# Mutating a minibinder against a HEAT repeat protein

The site on this HEAT repeat domain-containing protein from Chloroflexota posed a mixed chemical problem. Its helices display leucine and phenylalanine side chains among glutamines and arginines, so a binder has to cover nonpolar surface while leaving polar groups either paired or in contact with water.

Target sequence: MLGCAGINGYMPDKRVIEYHLSRLHDRSPAARIKAIRELGLLGDPATLEPLQVIFKNDPDAEVRKAAQDAGRAIFLKQREQSSAS

Starting minibinder, 92 residues: MDKKVSKKLKKLMKRLLRKIKASKKRSKRMVKAEALVKFFEWVMFESGEYDPEDALIFLEIIRDLVEGIEEFDDLLEDIDDLIEEIEEEIEQ

A model of the two together, with the target as the first chain:
């Protein structure tokens, strides 16, 4: 999350992820997009499946694009984690 | 990307999902591998919005996740072959 990540080995809080996942059901497309972008920033691969569901099923095209963009960001972050291991 | 290579990649992803699904262990590596294969197939591959470098990143990550697991040994050669084919396309 911060550019100095890794000092404390911080990992995304499960509760923060669950909060944004719950907001994927918001009636407002803007609120859904905001939650999707937060999930993309958190970078937890466990959230890729919920994002795929949004990409496949959300009625709003901009929400679907946001889900794809967030999923791509999470996917690309896995390259860094693999390299560090 | 060449249609022949794309078809091989699609077949590899389906074989990966079958082996992961058949695995009795829900290790952290297998959970991650499943999520990445599903994402790449549904969001990137099916939409057509990916490039050869995305495919290389996917294959390299998957190879690292399944390397050393005996039931995936037969897939490692196919993974390496696809990596080589895609690298050749990039270096044209």
């Amino acid at each position: 999350m911060l550019g100095c990540a890794g000092i404390n080995g911080y990992m995304p809080d499960k509760r923060v992820i669950e909060y944004h996942l719950s907001r994927l059901h918001d009636r407002s497309p803007a609120a859904r997009i905001k939650a999707i972008r937060e999930l993309g920033l958190l970078g937890d691969p466990a959230t890729l499946e919920p994002l795929q569901v949004i990409f496949k099923n959300d009625p709003d095209a901009e929400v679907r694009k946001a889900a794809q963009d967030a999923g791509r960001a999470i996917f690309l972050k896995q390259r860094e984690q693999s390299s560090a291991s | 990307m060449d249609k022949k290579v794309s078809k091989k990649l699609k077949k590899l992803m389906k074989r990966l999902l079958r082996k992961i699904k058949a695995s009795k262990k829900r290790s952290k590596r297998m959970v991650k591998a499943e999520a990445l294969v599903k994402f790449f197939e549904w969001v990137m591959f099916e939409s057509g919005e990916y490039d050869p470098e995305d495919a290389l990143i996917f294959l390299e990550i998957i190879r690292d996740l399944v390397e050393g697991i005996e039931e995936f040994d037969d897939l490692l050669e196919d993974i390496d072959d696809l990596i080589e084919e895609i690298e050749e396309e990039i270096e044209q």

All structures and outcomes described here came from computed models of the complex, not from measurement. Each trial mutated the best design so far, called the template, and was compared with it.

## 1. D54E

D54E, in binder helix 3, was expected to make little difference and was not kept. The longer glutamate preserved the salt bridge to target Arg72 and reached target Phe75, while binder Leu36 lost contact with that ring. Either acid appeared able to pair with the arginine.

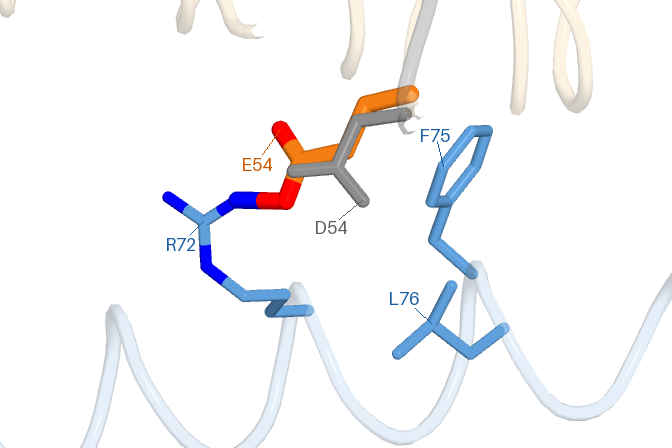
D54E beside target Arg72, Phe75 and Leu76, with the old side chain in gray, the new one in orange and target residues in blue. Each close-up shows one of several predicted models, with close polar atoms joined by dashes; the text goes by what most predictions agree on, which may be fewer bonds.

## 2. E49S

The loop mutation E49S was expected to neither help nor hurt, and the template stayed unchanged. Binder Glu49 had only grazed target Gln68, and serine made no lasting contact, so there was apparently little to lose.

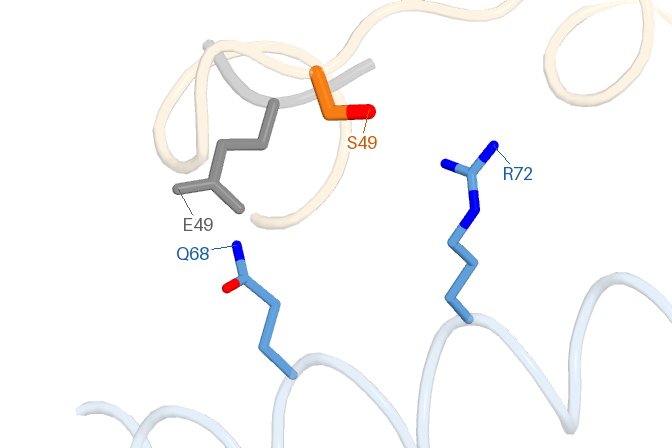
E49S with target Gln68 and Arg72.

## 3. I57T

I57T, in helix 3, was expected to help and entered the template. Isoleucine had rested against target Phe75, Leu76 and Arg79. Threonine gave up Leu76, kept the others and added a hydrogen bond to Arg79. A side chain bearing both a methyl and a hydroxyl probably suited this border between nonpolar and charged surface.

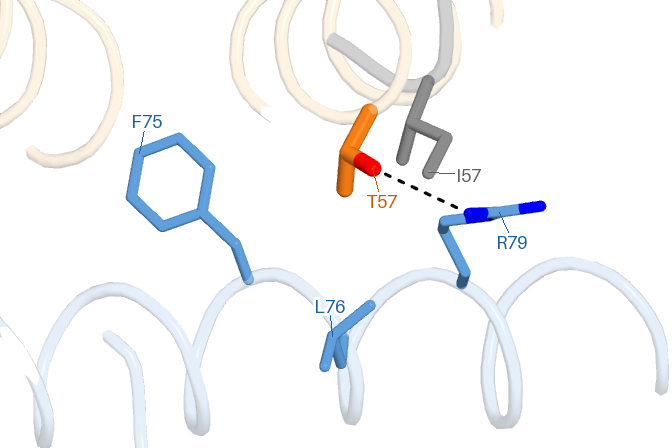
I57T with target Phe75, Leu76 and Arg79.

## 4. L36N and F58L

Together, L36N in helix 2 and F58L in helix 3 were expected to help, and both were carried forward. Asn36 lost leucine's contact with target Leu48 but stayed on Phe75 and hydrogen-bonded to Gln78, which lost its bond to binder Lys32. Leu58 only brushed target Phe75, where phenylalanine had packed, while binder Met44 gained contact there. The amide pairing may have contributed, but neither mutation was tested alone.

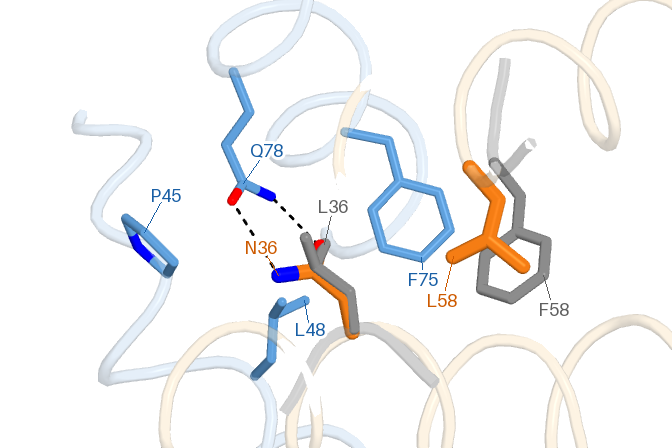
L36N and F58L with target Pro45, Leu48, Phe75 and Gln78.

## 5. K38L and L56R

K38L in helix 2, combined with L56R in helix 3, was expected to hurt badly, and the pair was dropped. The binder could no longer be placed reliably on the target. Its earlier contacts did not explain this, since Lys38 had only skimmed target Gln52 and Leu56 had no steady partner on the target.

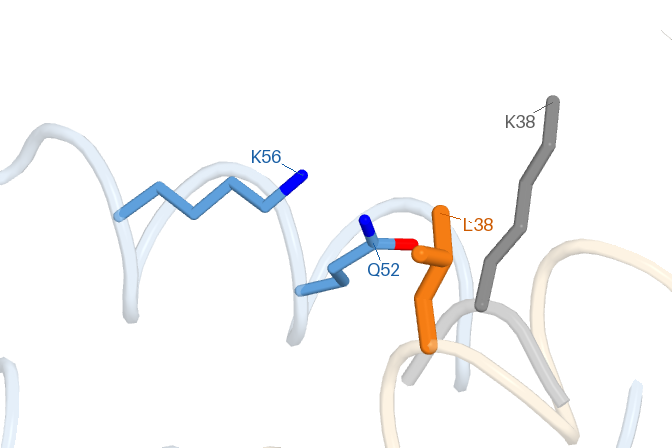
K38L with target Gln52 and Lys56.

## 6. N36S and D64Y

N36S in helix 2 and D64Y in helix 3 were expected to hurt severely and were discarded. No dependable binding arrangement emerged. In the template, Asn36 had touched target Phe75 and bonded to Gln78, and Asp64 had lain against target Ser82. Serine may have been too short or tyrosine too bulky, but the effects could not be separated.

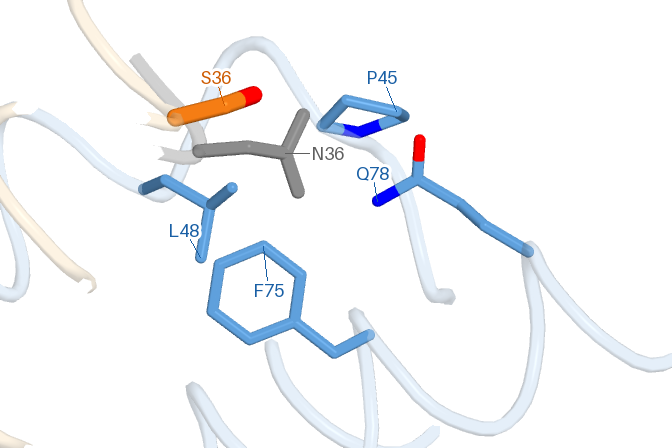
N36S with target Pro45, Leu48, Phe75 and Gln78.

## 7. F39S and E53Q

Pairing F39S in helix 2 with E53Q in helix 3 was expected to hurt greatly, so the template stood. Binder Phe39 had spanned target Leu48, Leu51, Gln52, Gly71 and Phe75, whereas serine reached only Leu48. Neutral Gln53 lost glutamate's salt bridge to target Arg79. The binder shifted, its Val43 losing its packing as its Trp42 moved onto target Leu51 and Phe55. Removing the ring was a likely cause, although the lost charge may also have mattered.

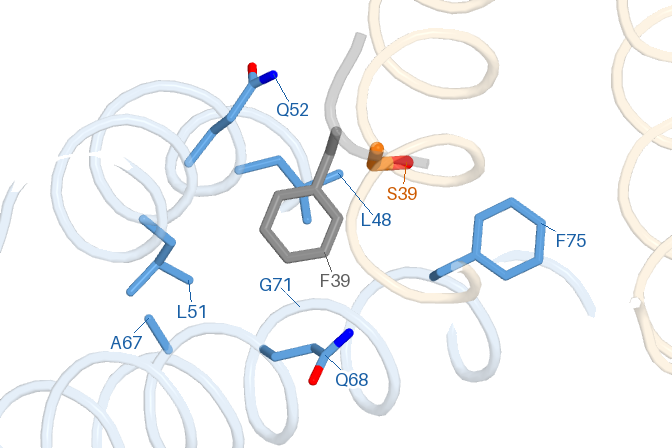
F39S with target residues including Leu48, Leu51, Gln52, Gly71 and Phe75.

## 8. A35K, D54S and T57E

A35K in helix 2, with D54S and T57E in helix 3, was expected to hurt, and none was retained. Ala35 had lightly touched target Pro45 and Leu48, while lysine formed a salt bridge with target Glu49. Ser54 lost the bridge to target Arg72, and Glu57 bonded to the backbone of target Arg79 in place of threonine's hydrogen bond. The binder moved, drawing its Phe39 off target Leu51 and Gly71. The new ion pair apparently did not offset these losses.

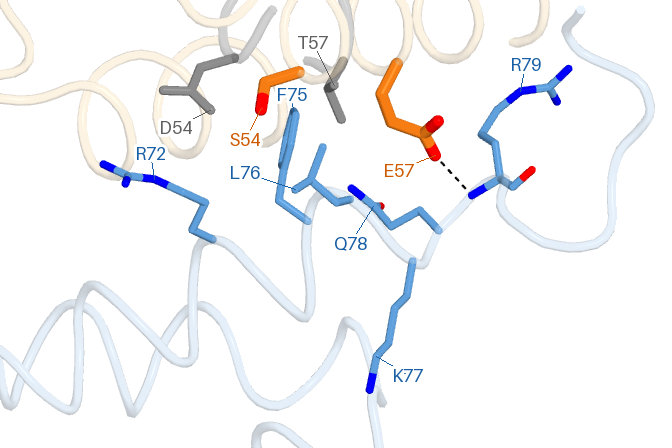
T57E and D54S with target residues including Arg72, Phe75, Leu76 and Arg79.

## 9. E49D and D73H

E49D in the loop and D73H in helix 4 were expected to help, and both joined the template. Like the glutamate before it, binder Asp49 made a backbone hydrogen bond to target Arg72, but it also packed against Gln68. Binder Asp54 gained packing on the same arginine. Position 73 had no steady target contact before or after, which pointed to a closer fit of the shorter loop acid without proving it.

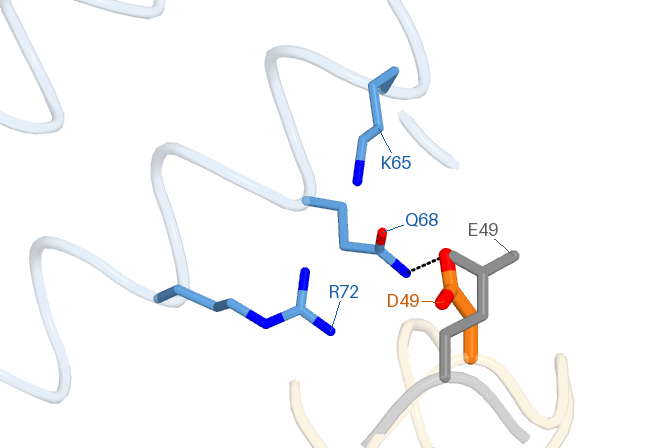
E49D with target Lys65, Gln68 and Arg72.

## 10. S23A, A35K and S47T

The loop mutations S23A and S47T, together with A35K in helix 2, were expected to hurt substantially and were rejected. Position 23 remained off the interface, and Thr47 lost serine's faint contact with target Phe55 and Gln68. Lys35 again paired with target Glu49, and binder Phe39 again slid off target Leu51 and Gly71. Because trial 8 shared both this mutation and this shift, the salt bridge may have pulled the binder out of register.

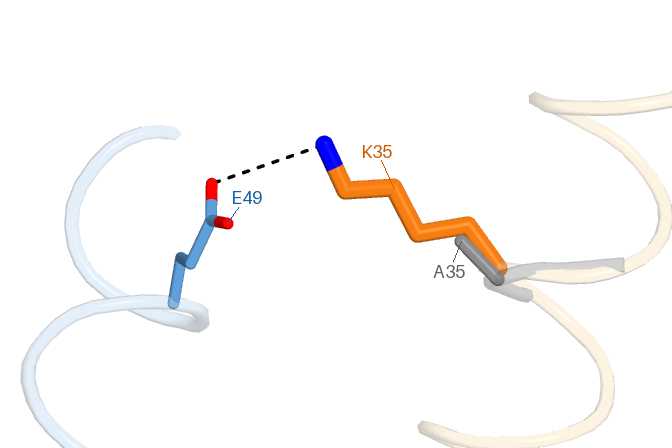
A35K with target Glu49, the old binder superimposed on the new pose.

## 11. W42G, M44F and L58F

W42G and M44F in helix 2, with the reversion L58F in helix 3, were expected to help and gave a new template. Phe44 kept methionine's contacts with target Arg72 and Phe75 and added Gln68, while Phe58 restored fuller packing on target Phe75. Gly42 scarcely reached target Gln52 and Lys56, where tryptophan had rested. Aromatic packing around Phe75 may have outweighed that loss, though no single mutation could be credited.

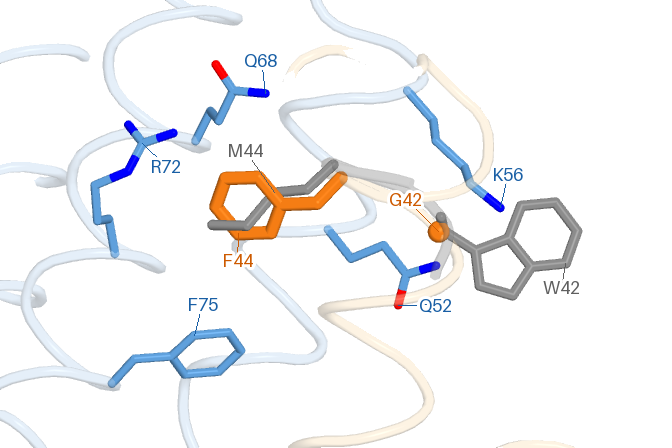
M44F and W42G with target Gln52, Lys56, Gln68, Arg72 and Phe75.

## 12. A35L, F39E and E60Q

The combination of A35L and F39E in helix 2 with E60Q in helix 3 was expected to hurt badly and was set aside. The modelled complex was too uncertain to define new contacts. A carboxylate probably fitted poorly on the largely nonpolar patch that binder Phe39 had covered. Added bulk near target Pro45 and Leu48, or loss of the charge that paired binder Glu60 with target Arg79, could also have contributed.

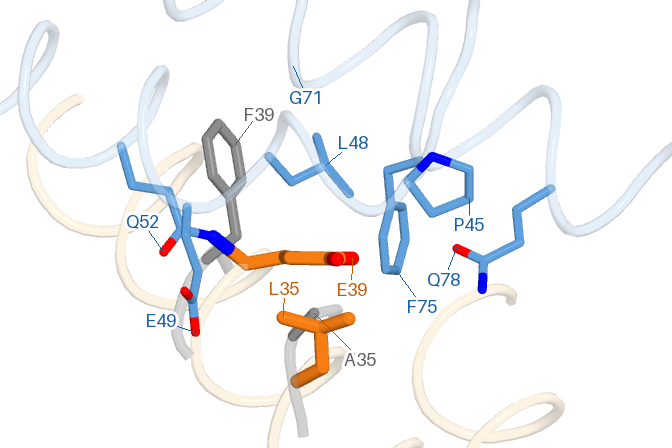
F39E and A35L with target residues including Pro45, Leu48, Gln52, Gly71 and Phe75.

## 13. E60M

On its own, E60M in helix 3 was expected to leave binding about the same, and it was not adopted. Methionine still lay along target Arg79, although that arginine lost both the salt bridge and its hydrogen bond to binder Thr57. Packing against the arginine's long side chain may have compensated.

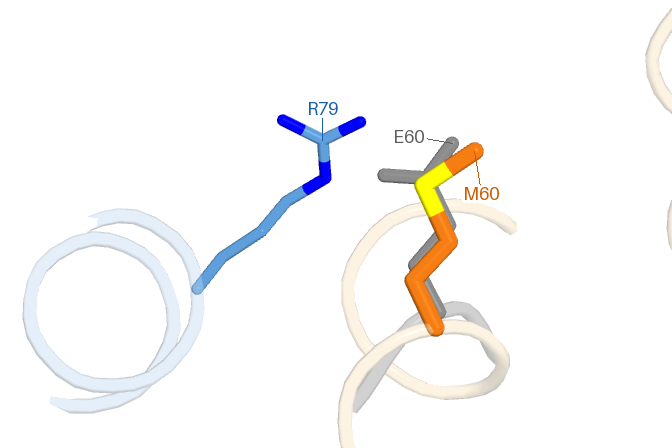
E60M with target Arg79.

## 14. V43W and I61K

V43W in helix 2 and I61K in helix 3 were expected to hurt severely, and neither was kept. The binder's placement became uncertain. Val43 had fitted against target Gln52, Phe55 and Gln68, and Ile61 against target Phe75, Gln78 and Arg79. Tryptophan may have overfilled its space, and lysine may have been repelled by Arg79.

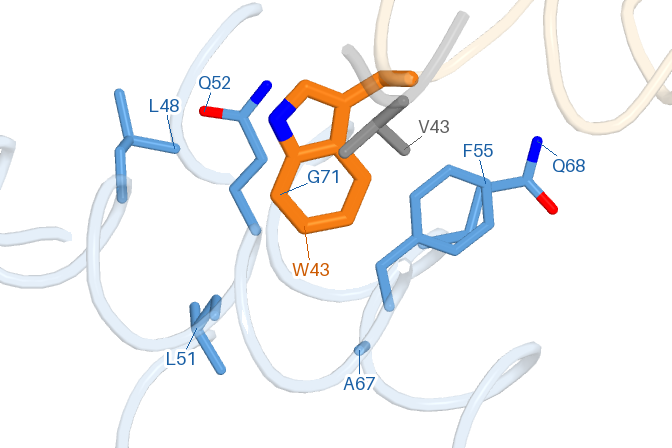
V43W with target residues including Leu51, Gln52, Phe55 and Gln68.

## 15. V43T and E60M

V43T in helix 2, made alongside E60M in helix 3, was expected to hurt, leaving the template in place. Thr43 stayed on target Phe55 and Gln68 but lost the Gln52 contact and the backbone hydrogen bond to Gln68. Met60 again lay on target Arg79 without a salt bridge. Since E60M alone had been neutral, the cost probably came from exchanging a valine methyl for a hydroxyl.

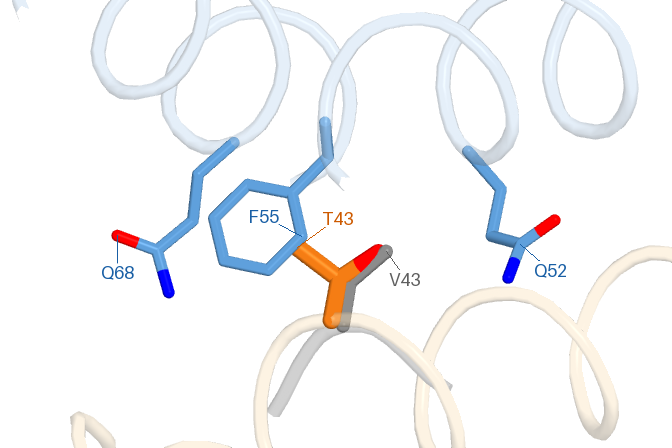
V43T with target Gln52, Phe55 and Gln68.

## 16. A35R and I61V

Little change was expected from A35R in helix 2 with I61V in helix 3, and the template was retained. Arg35 settled on target Ala46, without the bridge to target Glu49 that lysine had made. The smaller Val61 kept target Gln78 and Arg79 but lost Phe75, and binder Asp64 lost its hydrogen bond to target Ser82. Size or positive charge alone therefore seemed unlikely to explain the A35K results.

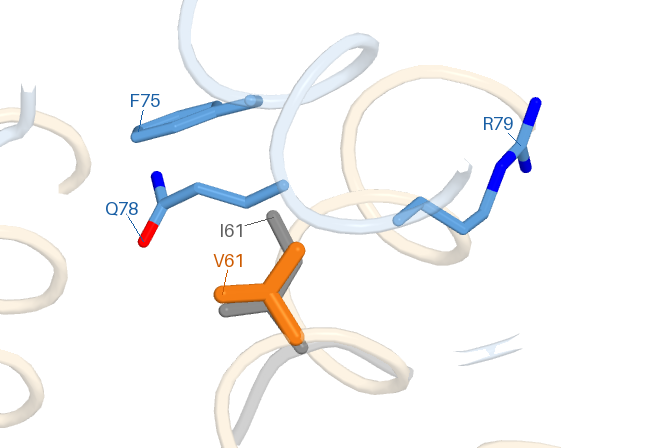
I61V with target Phe75, Gln78 and Arg79.

## The final design and the target's preferences

The best design came from trial 11 and was predicted to bind far better than the start. It carried L36N, W42G, M44F, E49D, I57T and D73H, with position 58 returned to phenylalanine.

Final sequence: MDKKVSKKLKKLMKRLLRKIKASKKRSKRMVKAEANVKFFEGVFFESGDYDPEDALTFLEIIRDLVEGIEEFHDLLEDIDDLIEEIEEEIEQ

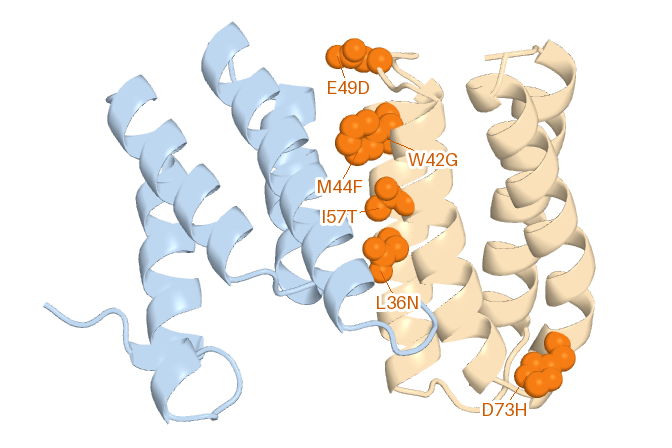
The final complex, with the target in pale blue, the binder in pale orange and side chains that differ from the start as orange spheres.

The predictions favored a nonpolar center on binder helices 2 and 3. Binder Phe39 stretched from target Leu48 and Leu51 to Gly71 and Phe75, and binder Phe40, Phe44, Phe58 and Ile61 also gathered around Phe75. A compact nonpolar valine was preferred at position 43, against target Phe55. Leucine at 58 and valine at 61 were each tolerated in combination with another mutation.

Around this center, the models favored short polar side chains on the binder: Asn36 for target Gln78, Asp49 for Gln68, an acid at 54 for Arg72, and Thr57 for Arg79. Only the threonine's benefit was shown in isolation, and the salt bridge from binder Glu60 was replaceable.

The predictions argued against small polar or charged residues at binder position 39, polar or bulky ones at 43, and lysine at 35 or 61, although all were tested alongside other mutations. The pairs K38L with L56R and N36S with D64Y were also strongly disfavored. Overall, the favored designs added polar contacts at the rim while leaving Phe39 and Val43 seated.